# Fitting a helical minibinder to the sheet of an RHS repeat protein

The face of a β-sheet poses an awkward chemical problem when aromatic and aliphatic side chains lie among arginines and other polar groups. A binder has to cover the greasy patches while leaving each charge either paired or in water. The target here, an RHS repeat protein from Porphyromonas, offers such a surface to a 91-residue minibinder with four helices.

The target sequence, possibly a single domain of the protein: MTNTDLSYLYGVVSELSYERNAYGELVCFRAGEAETDARFTSEHQYDSLGFELERLLSGGVSQSFAYDNIGRLVDSKTRRSAEQRRSRHYRWGSSDRLLSIEDDRYGLTQYSYNSTGELVMA

The starting binder: MLSVLEQLKIFREEVIKNAEENIKELKEKILYLFNNSPKYVKEEEVKEAKEELKKIREELIKIGNKKGLKKFNRDVLHIVEDIFAFEDYLD

A model of the two together, with the target as the first chain:
Amino acid sequence: MTNTDLSYLYGVVSELSYERNAYGELVCFRAGEAETDARFTSEHQYDSLGFELERLLSGGVSQSFAYDNIGRLVDSKTRRSAEQRRSRHYRWGSSDRLLSIEDDRYGLTQYSYNSTGELVMA
Amino acid sequence: MLSVLEQLKIFREEVIKNAEENIKELKEKILYLFNNSPKYVKEEEVKEAKEELKKIREELIKIGNKKGLKKFNRDVLHIVEDIFAFEDYLD
Repeated sequence: MTNTDLSYLYGVVSELSYERNAYGELVCFRAGEAETDARFTSEHQYDSLGFELERLLSGGVSQSFAYDNIGRLVDSKTRRSAEQRRSRHYRWGSSDRLLSIEDDRYGLTQYSYNSTGELVMA
Repeated sequence: MLSVLEQLKIFREEVIKNAEENIKELKEKILYLFNNSPKYVKEEEVKEAKEELKKIREELIKIGNKKGLKKFNRDVLHIVEDIFAFEDYLD
């Protein structure tokens, strides 16, 4: 918090609340006055290893996540309605570098790296 | 009061400066920004806001790959997923 400046978020400060589980993981965030239409909420669910499995966001948006056996995100789904769904697949290389995102809206984005490991955009 | 586009530009600067050491704070800050932002993006600014969101995703991925730590990259991609949701609201 002290290294992240929130001063640019003027005008949305009347009520904020953060709820955390026993492991310190955020399980519910609320911003805005309670019981108003302007209130934003997010709810988060985690597995026993602390990997976030699901989010439920205001406006009926939900997201779900899947991971490989070493804990890297490989699949996500976002749903805004029965008719608006998005999916993304993440592929990983050695040294835990992201190789690609395949997004059903935006298509395939591939990442390449130079000999020192720095990202060279395609 | 700053426009949503200006807030996105500031968030991008925060990512560049702070994400490597403070990724969890940025995860919380994106939720706050998300609360205020997609429905208030002016129609004439939507294209530029999407470009700014893309730049933020690219910076985050760059930082995650630089660190090479699984937990850090997971936090990075969770923010990237919030950014994708933000973009979806702009459609």

All structures and outcomes here are computed, with no binding measurement behind them. Each mutant carries script-chosen edits to the incumbent, the best binder so far, and its edits carry forward only if it displaces that incumbent.

## Tyr89Phe

Binder Tyr89, on helix 4, grazes target Gly59, Val61 and Arg80. Removing its hydroxyl is predicted to be tolerated, and the incumbent stays. Phe89 rests against target Val61, which suggests that the hydroxyl adds little in this setting.

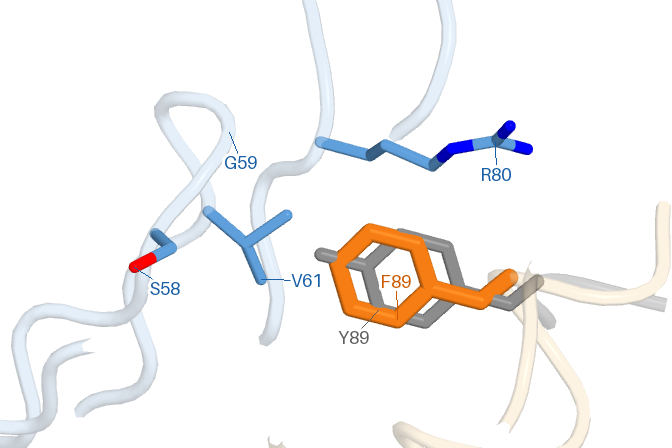
Tyr89Phe, with the old side chain gray, the new one orange, and target Ser58, Gly59, Val61 and Arg80 blue. Only one of the repeated predictions is pictured each time, with dashes for its possible hydrogen bonds; some don't hold up in repeat predictions, and the text doesn't count them.

## Arg74Asn

Binder Arg74, on helix 4, lies against target Phe51 and Tyr67 and hydrogen-bonds to the Gly71 backbone. The predicted effect of asparagine here is neutral. Asn74 loses target Phe51, keeps Tyr67 and bonds to the backbones of Gly71 and Leu73. The added hydrogen bond may offset the lost packing.

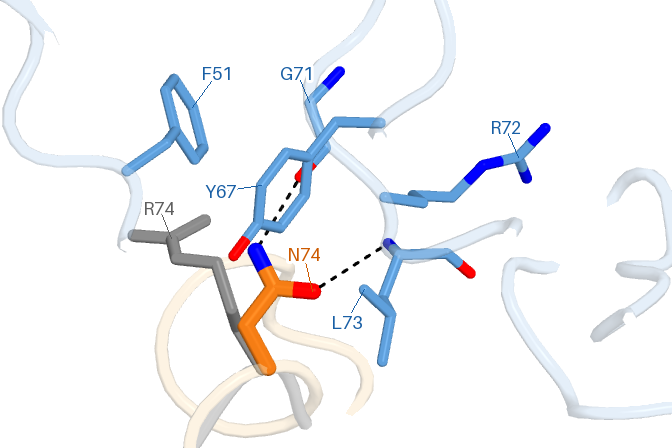
Arg74Asn beside target Phe51, Tyr67, Gly71 and Leu73.

## Glu58His

On helix 3, binder Glu58 only brushes target Met121. Histidine is predicted to be tolerated, without advantage. His58 makes similarly faint contact with target Leu119, so this position is probably too peripheral for the change to matter.

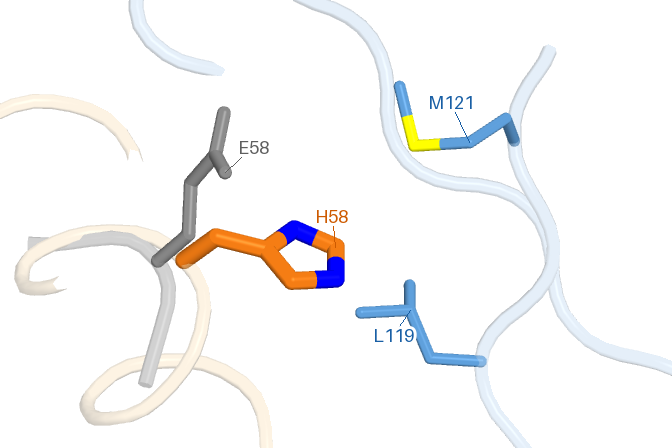
Glu58His near target Leu119 and Met121.

## Ile10Val + Phe11Met

Both edits fall on helix 1, where binder Ile10 leans on target Tyr8 and binder Phe11 just reaches it. The predicted effect is negative. Val10 and Met11 merely skim target Asn3 and Leu9, respectively, and binder Asn65 loses its bond to the target Leu98 backbone. Less cover for the tyrosine ring may contribute, though neither edit is isolated.

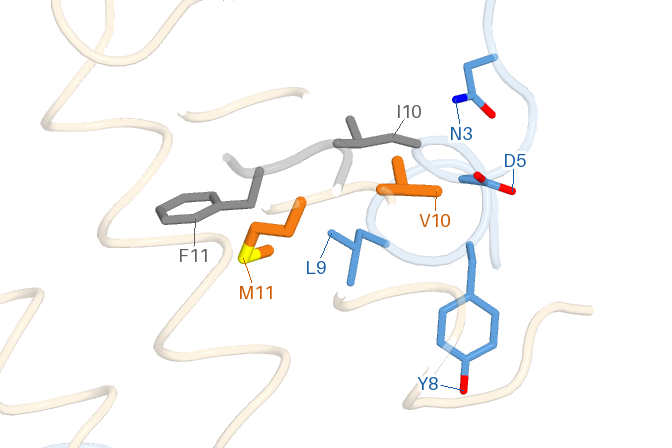
Ile10Val + Phe11Met with target Asn3, Asp5, Tyr8 and Leu9.

## Glu87Pro

Binder Glu87, late in helix 4, sits against target Tyr106 and hydrogen-bonds to it. Proline is predicted to be severely damaging, and the mutant cannot be placed reliably on the target. Proline lacks both the carboxylate and the amide hydrogen that a helix uses, so it probably removes the bond and distorts the surrounding turn.

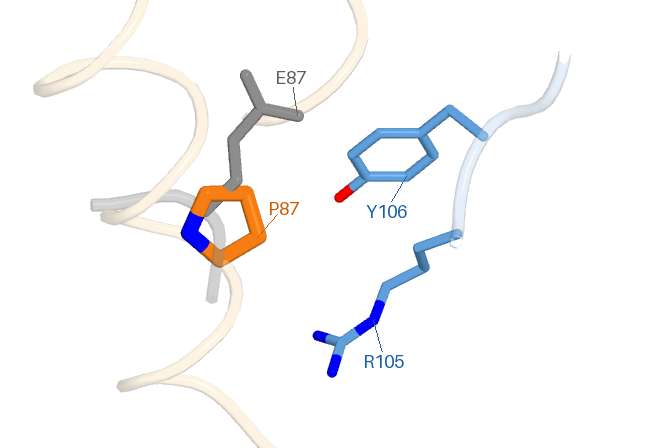
Glu87Pro with target Arg105 and Tyr106.

## Phe11Leu + Arg74Glu

Binder Phe11 lightly touches target Tyr8, while binder Arg74 engages target Phe51, Tyr67 and Gly71. This pair of edits is predicted to be damaging. Neither new residue holds a steady contact. Arginine and asparagine can both donate a hydrogen bond to a backbone carbonyl, whereas glutamate cannot. That is a plausible cause, although Leu11 may share the blame.

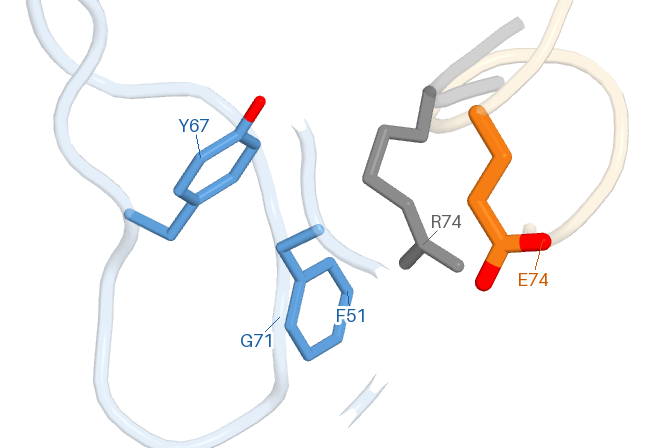
Arg74Glu beside target Phe51, Tyr67 and Gly71.

## Glu14Tyr + Asn73Glu + Ala85Gly

Binder Glu14, on helix 1, has no regular partner. On helix 4, Asn73 meets target Trp92 and bonds to the Asp96 backbone, and binder Ala85 grazes target Gln63. The predicted effect is strongly negative, with no trustworthy bound arrangement to inspect. A carboxylate near target Asp96 could be repelled, and glycine could loosen the helix, but these remain conjectures.

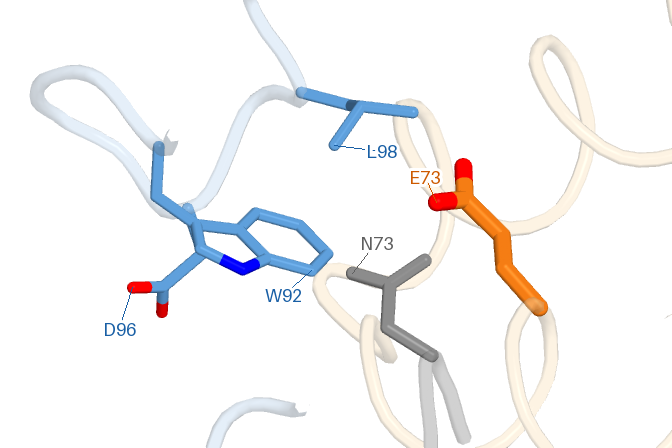
Asn73Glu overlaid on the incumbent's pose, with target Trp92, Asp96 and Leu98.

## Asp88Glu

Near the end of helix 4, binder Asp88 forms salt bridges with target Arg86 and Arg105, and its backbone bonds to target Arg80. Lengthening it by a methylene is predicted to be advantageous, and this mutant becomes the incumbent.

Glu88 keeps the backbone bond, pairs with target Arg85 and Arg105, and lies along Thr78, Arg80 and Arg85. Since the charge is unchanged, the benefit likely comes from reach and added packing within this arginine cluster.

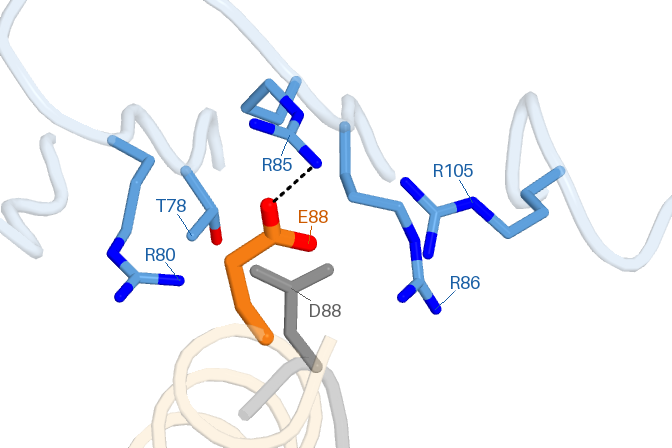
Asp88Glu among target Thr78, Arg80, Arg85, Arg86 and Arg105.

## Ile10Ala + Glu81Met

Binder Ile10 contacts target Tyr8. Binder Glu81, midway along helix 4, hydrogen-bonds to target Gln63, Ser76 and Tyr90, rests on Phe65 and forms a salt bridge with Arg88. Together the edits are predicted to be highly damaging.

Met81 retains only the contact with target Phe65 and its own backbone bond to Gln63, while binder Ala10 scarcely reaches target Leu9. Methionine cannot stand in for a carboxylate in this polar network, which probably explains much of the loss, though the alanine may also cost something.

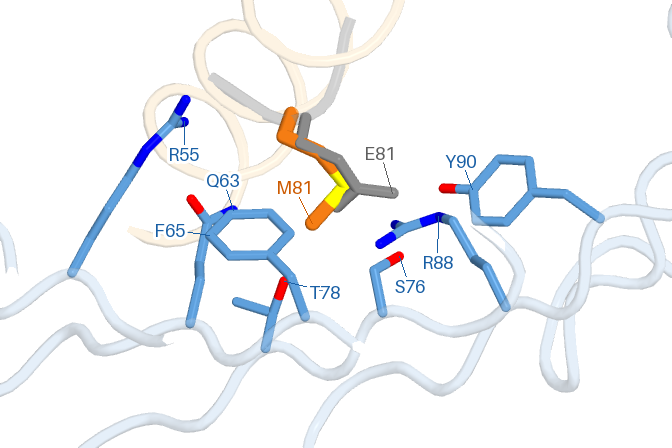
Glu81Met amid target Gln63, Phe65, Ser76, Arg88 and Tyr90.

## Tyr32Lys

On helix 2, binder Tyr32 covers target Leu9 and Leu16. Lysine has a neutral predicted effect, so the incumbent keeps tyrosine. Lys32 still touches target Leu16, suggesting that its methylene chain can replace part of the ring's nonpolar surface.

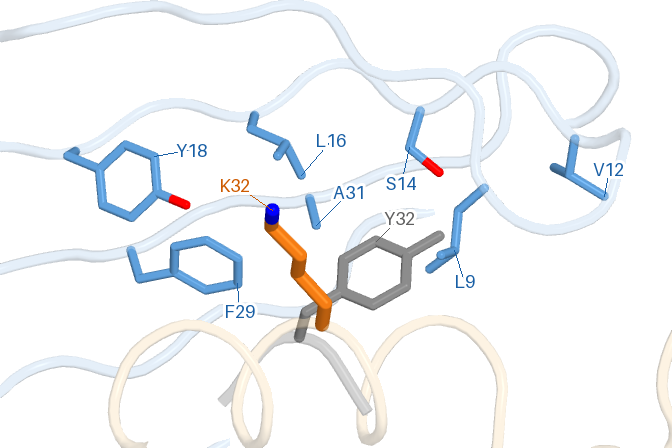
Tyr32Lys near target Leu9, Leu16, Tyr18 and Phe29.

## His78Met

Binder His78, on helix 4, hydrogen-bonds to target Tyr67 through its side chain and to Arg55 through its backbone. Methionine is predicted to be tolerated but is not carried forward. Met78 keeps the backbone bond and settles against target Phe65 and Leu73, apparently an even trade of a polar contact for a hydrophobic fit.

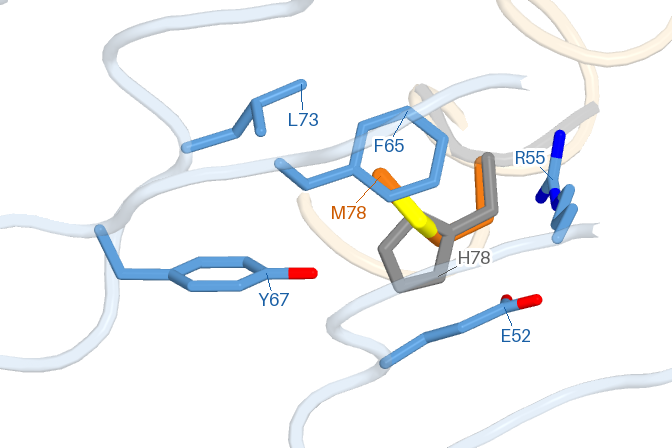
His78Met with target Arg55, Phe65, Tyr67 and Leu73.

## Tyr32Lys + Pro38Ala + Gly68Ala

Binder Tyr32 lies on target Leu9 and Leu16. In the binder's loops, Pro38 has no lasting contact and Gly68 skims target Asp96. The combination is predicted to be tolerated, leaving the incumbent in place. Lys32 meets target Leu16 and Phe29, Ala38 stays free, and Ala68 reaches target Arg97. A new contact need not bring a predicted gain.

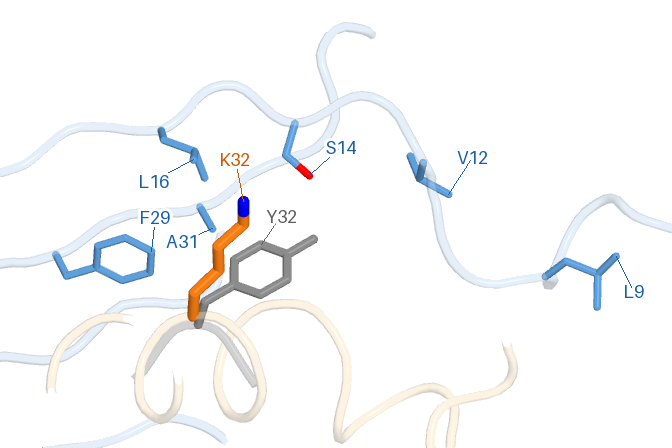
Tyr32Lys beside target Leu9, Leu16, Phe29 and Ala31.

## Tyr32Lys + Asn36Val

The edit of Tyr32, which touches target Leu9 and Leu16, now comes with one at binder Asn36, a loop residue without a steady partner. The predicted effect is positive, and both edits enter the incumbent.

Lys32 holds target Leu16 while Val36 takes over target Leu9. Because Tyr32Lys alone is neutral, the gain points to valine, at least alongside lysine. Its branched nonpolar side chain plausibly covers the leucine that the tyrosine leaves behind.

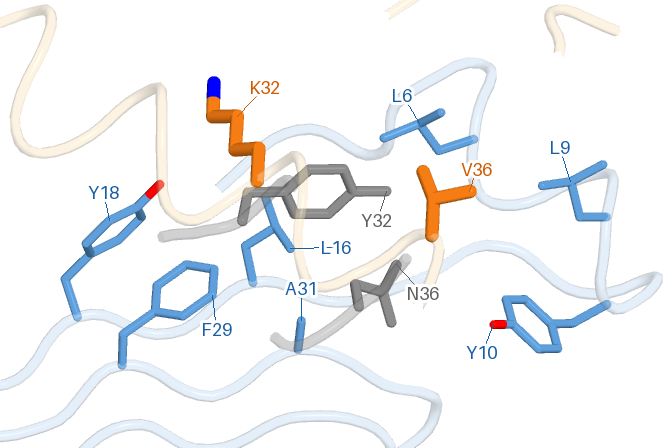
Tyr32Lys + Asn36Val with target Leu6, Leu9, Tyr10 and Leu16.

## Lys32Phe + Asn35Tyr + Lys70Pro

Binder Lys32 touches target Leu16, and the loop residue Asn35 touches target Ala31. Binder Lys70, early in helix 4, contacts target Ile70 and Arg72 and bonds to the Ile70 backbone. Overall the predicted effect is neutral, and the incumbent stands.

Phe32 spreads over target Leu9, Tyr10 and Val13. Tyr35 gains neighbors including target Phe40 and bonds to Glu33, while Pro70 contacts only target Asp96. Gains around helix 2 may cancel losses at helix 4.

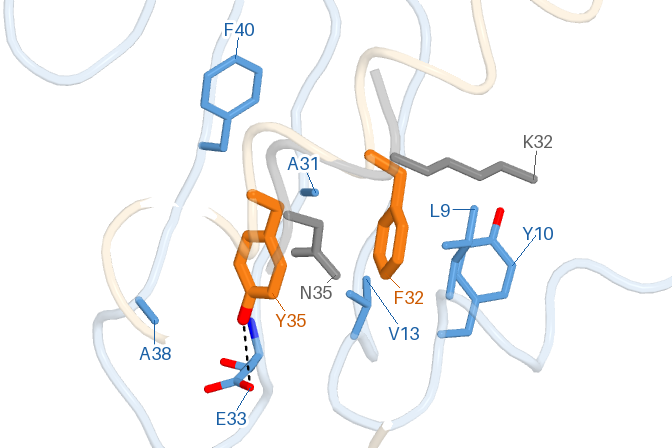
Lys32Phe + Asn35Tyr among target Leu9, Tyr10, Val13, Glu33 and Phe40.

## Gly68Ala + Glu88Asp

Binder Gly68 hovers by target Ser95, Asp96 and Arg97. Binder Glu88 lies against target Thr78 and Arg85, pairs with the latter's charge and makes a backbone bond to Arg80. The predicted effect is strongly negative.

Ala68 has no stable contact, and Asp88 switches to target Arg86, giving up the packing. Since Gly68Ala is tolerated in an earlier combination, the shorter acid is the likelier cause.

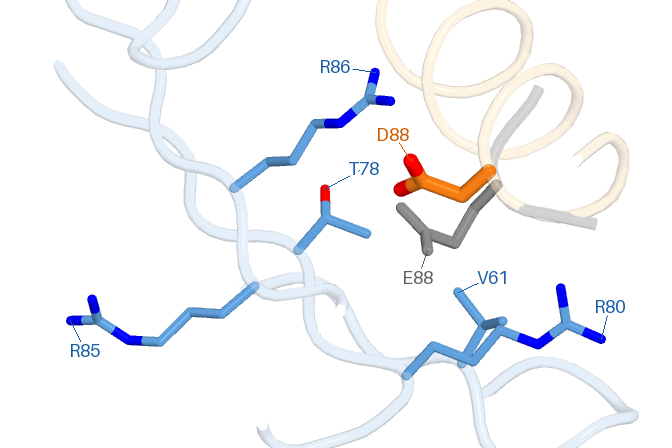
Glu88Asp beside target Thr78, Arg80, Arg85 and Arg86.

## Glu88Asp + Tyr89Ser

Binder Glu88 engages target Thr78, Arg80 and Arg85. Its neighbor Tyr89 now rests on target Ser58 and Val61 and bonds to the Ser58 backbone. Shortening both is predicted to be very damaging.

Asp88 forms salt bridges with target Arg86 and Arg105, and Ser89 only brushes target Arg80. Charge pairing alone seems unable to make up for the packing lost at this end of the helix.

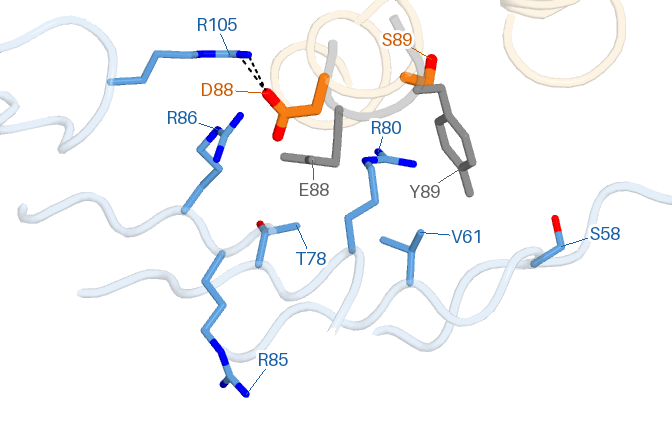
Glu88Asp + Tyr89Ser with target Ser58, Val61, Arg80, Arg85, Arg86 and Arg105.

## Lys66Phe + Arg74Glu + Tyr89His

Binder Lys66, on helix 3, grazes target Arg97. Binder Arg74 contacts target Phe51, Tyr67 and Gly71, and binder Tyr89 contacts target Ser58 and Val61. This mutant is predicted to be damaging.

Phe66 finds no steady partner, and Glu74 makes only glancing contacts. His89 preserves the bond to target Ser58 and rests on Leu57 and Val61. Suspicion again falls on glutamate at 74, although that edit is not tested alone.

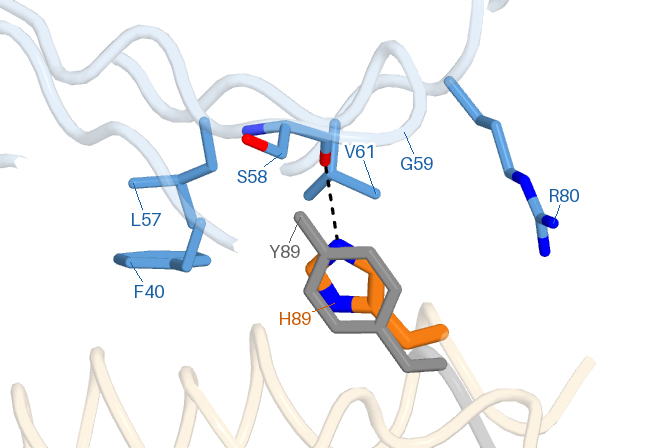
Tyr89His near target Phe40, Leu57, Ser58 and Val61.

## Ser37Asn + Gly64Met + Asp82Ser

In the binder, neither loop Ser37 nor Gly64 on helix 3 has a steady contact, while Asp82 on helix 4 forms a salt bridge with target Arg55. The edits are predicted to be advantageous, and all pass into the incumbent.

Asn37 just reaches target Arg39, Met64 nestles against target Trp92 and Leu98, and Ser82 hydrogen-bonds to target Arg55. Methionine offers an appealing explanation, since it adds nonpolar contact and suits a helix better than glycine, but the credit belongs to the set.

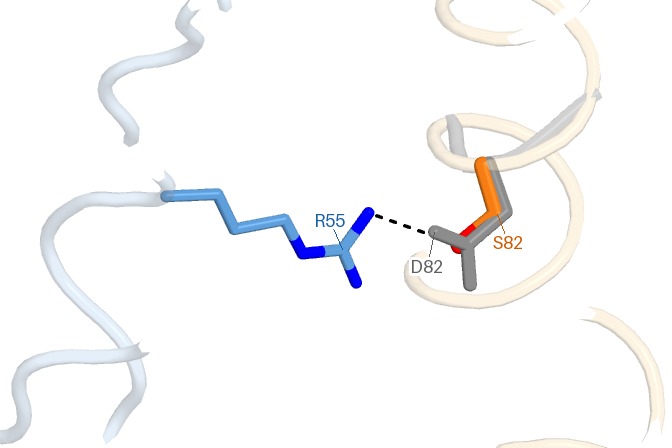
Asp82Ser beside target Arg55.

## The resulting binder

The best design overall carries Tyr32Lys + Asn36Val + Ser37Asn + Gly64Met + Asp82Ser + Asp88Glu, and its predicted advantage over the start is large.

Its sequence: MLSVLEQLKIFREEVIKNAEENIKELKEKILKLFNVNPKYVKEEEVKEAKEELKKIREELIKIMNKKGLKKFNRDVLHIVESIFAFEEYLD

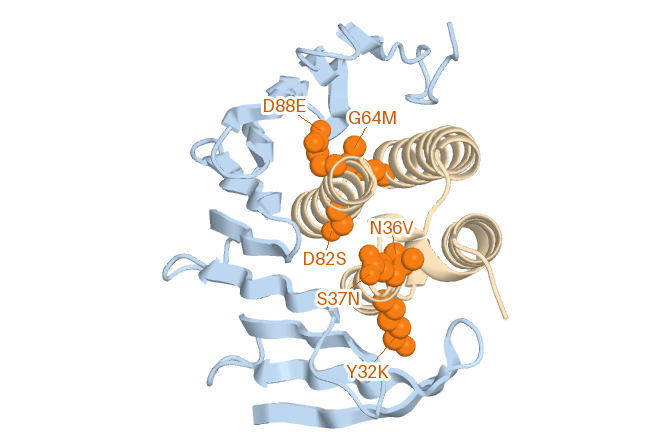
The whole final complex, with the target pale blue, the binder pale orange and side chains that differ from the start as orange spheres.

## What this target wants from a binder

The predictions favor an interface built around binder helix 4. Glutamate at 81 suits the polar network of target Gln63, Ser76, Arg88 and Tyr90, and glutamate at 88 combines charge pairing with packing near target Arg85. Position 74 appears to need a hydrogen-bond donor, either arginine or asparagine. Binder Asn73 and Leu77 cover target Trp92, while binder Phe84 and Glu87 meet target Tyr106. Position 78 accepts histidine or methionine, and 89 tyrosine or phenylalanine.

On the flanks, the favored design places nonpolar side chains over nonpolar patches: binder Leu31 and Phe34 on target Phe29 and Phe40, valine at 36 near target Leu9 and Tyr10, and binder Ile61 and Met64 on target Leu98. Positions 32 and 58 look more permissive.

The predictions argue against proline at 87 and aspartate at 88. With less certainty, because the edits come in groups, they also disfavor acids at 73 or 74, methionine at 81, glycine at 85, and much smaller side chains at 89 or any trimming of binder Ile10.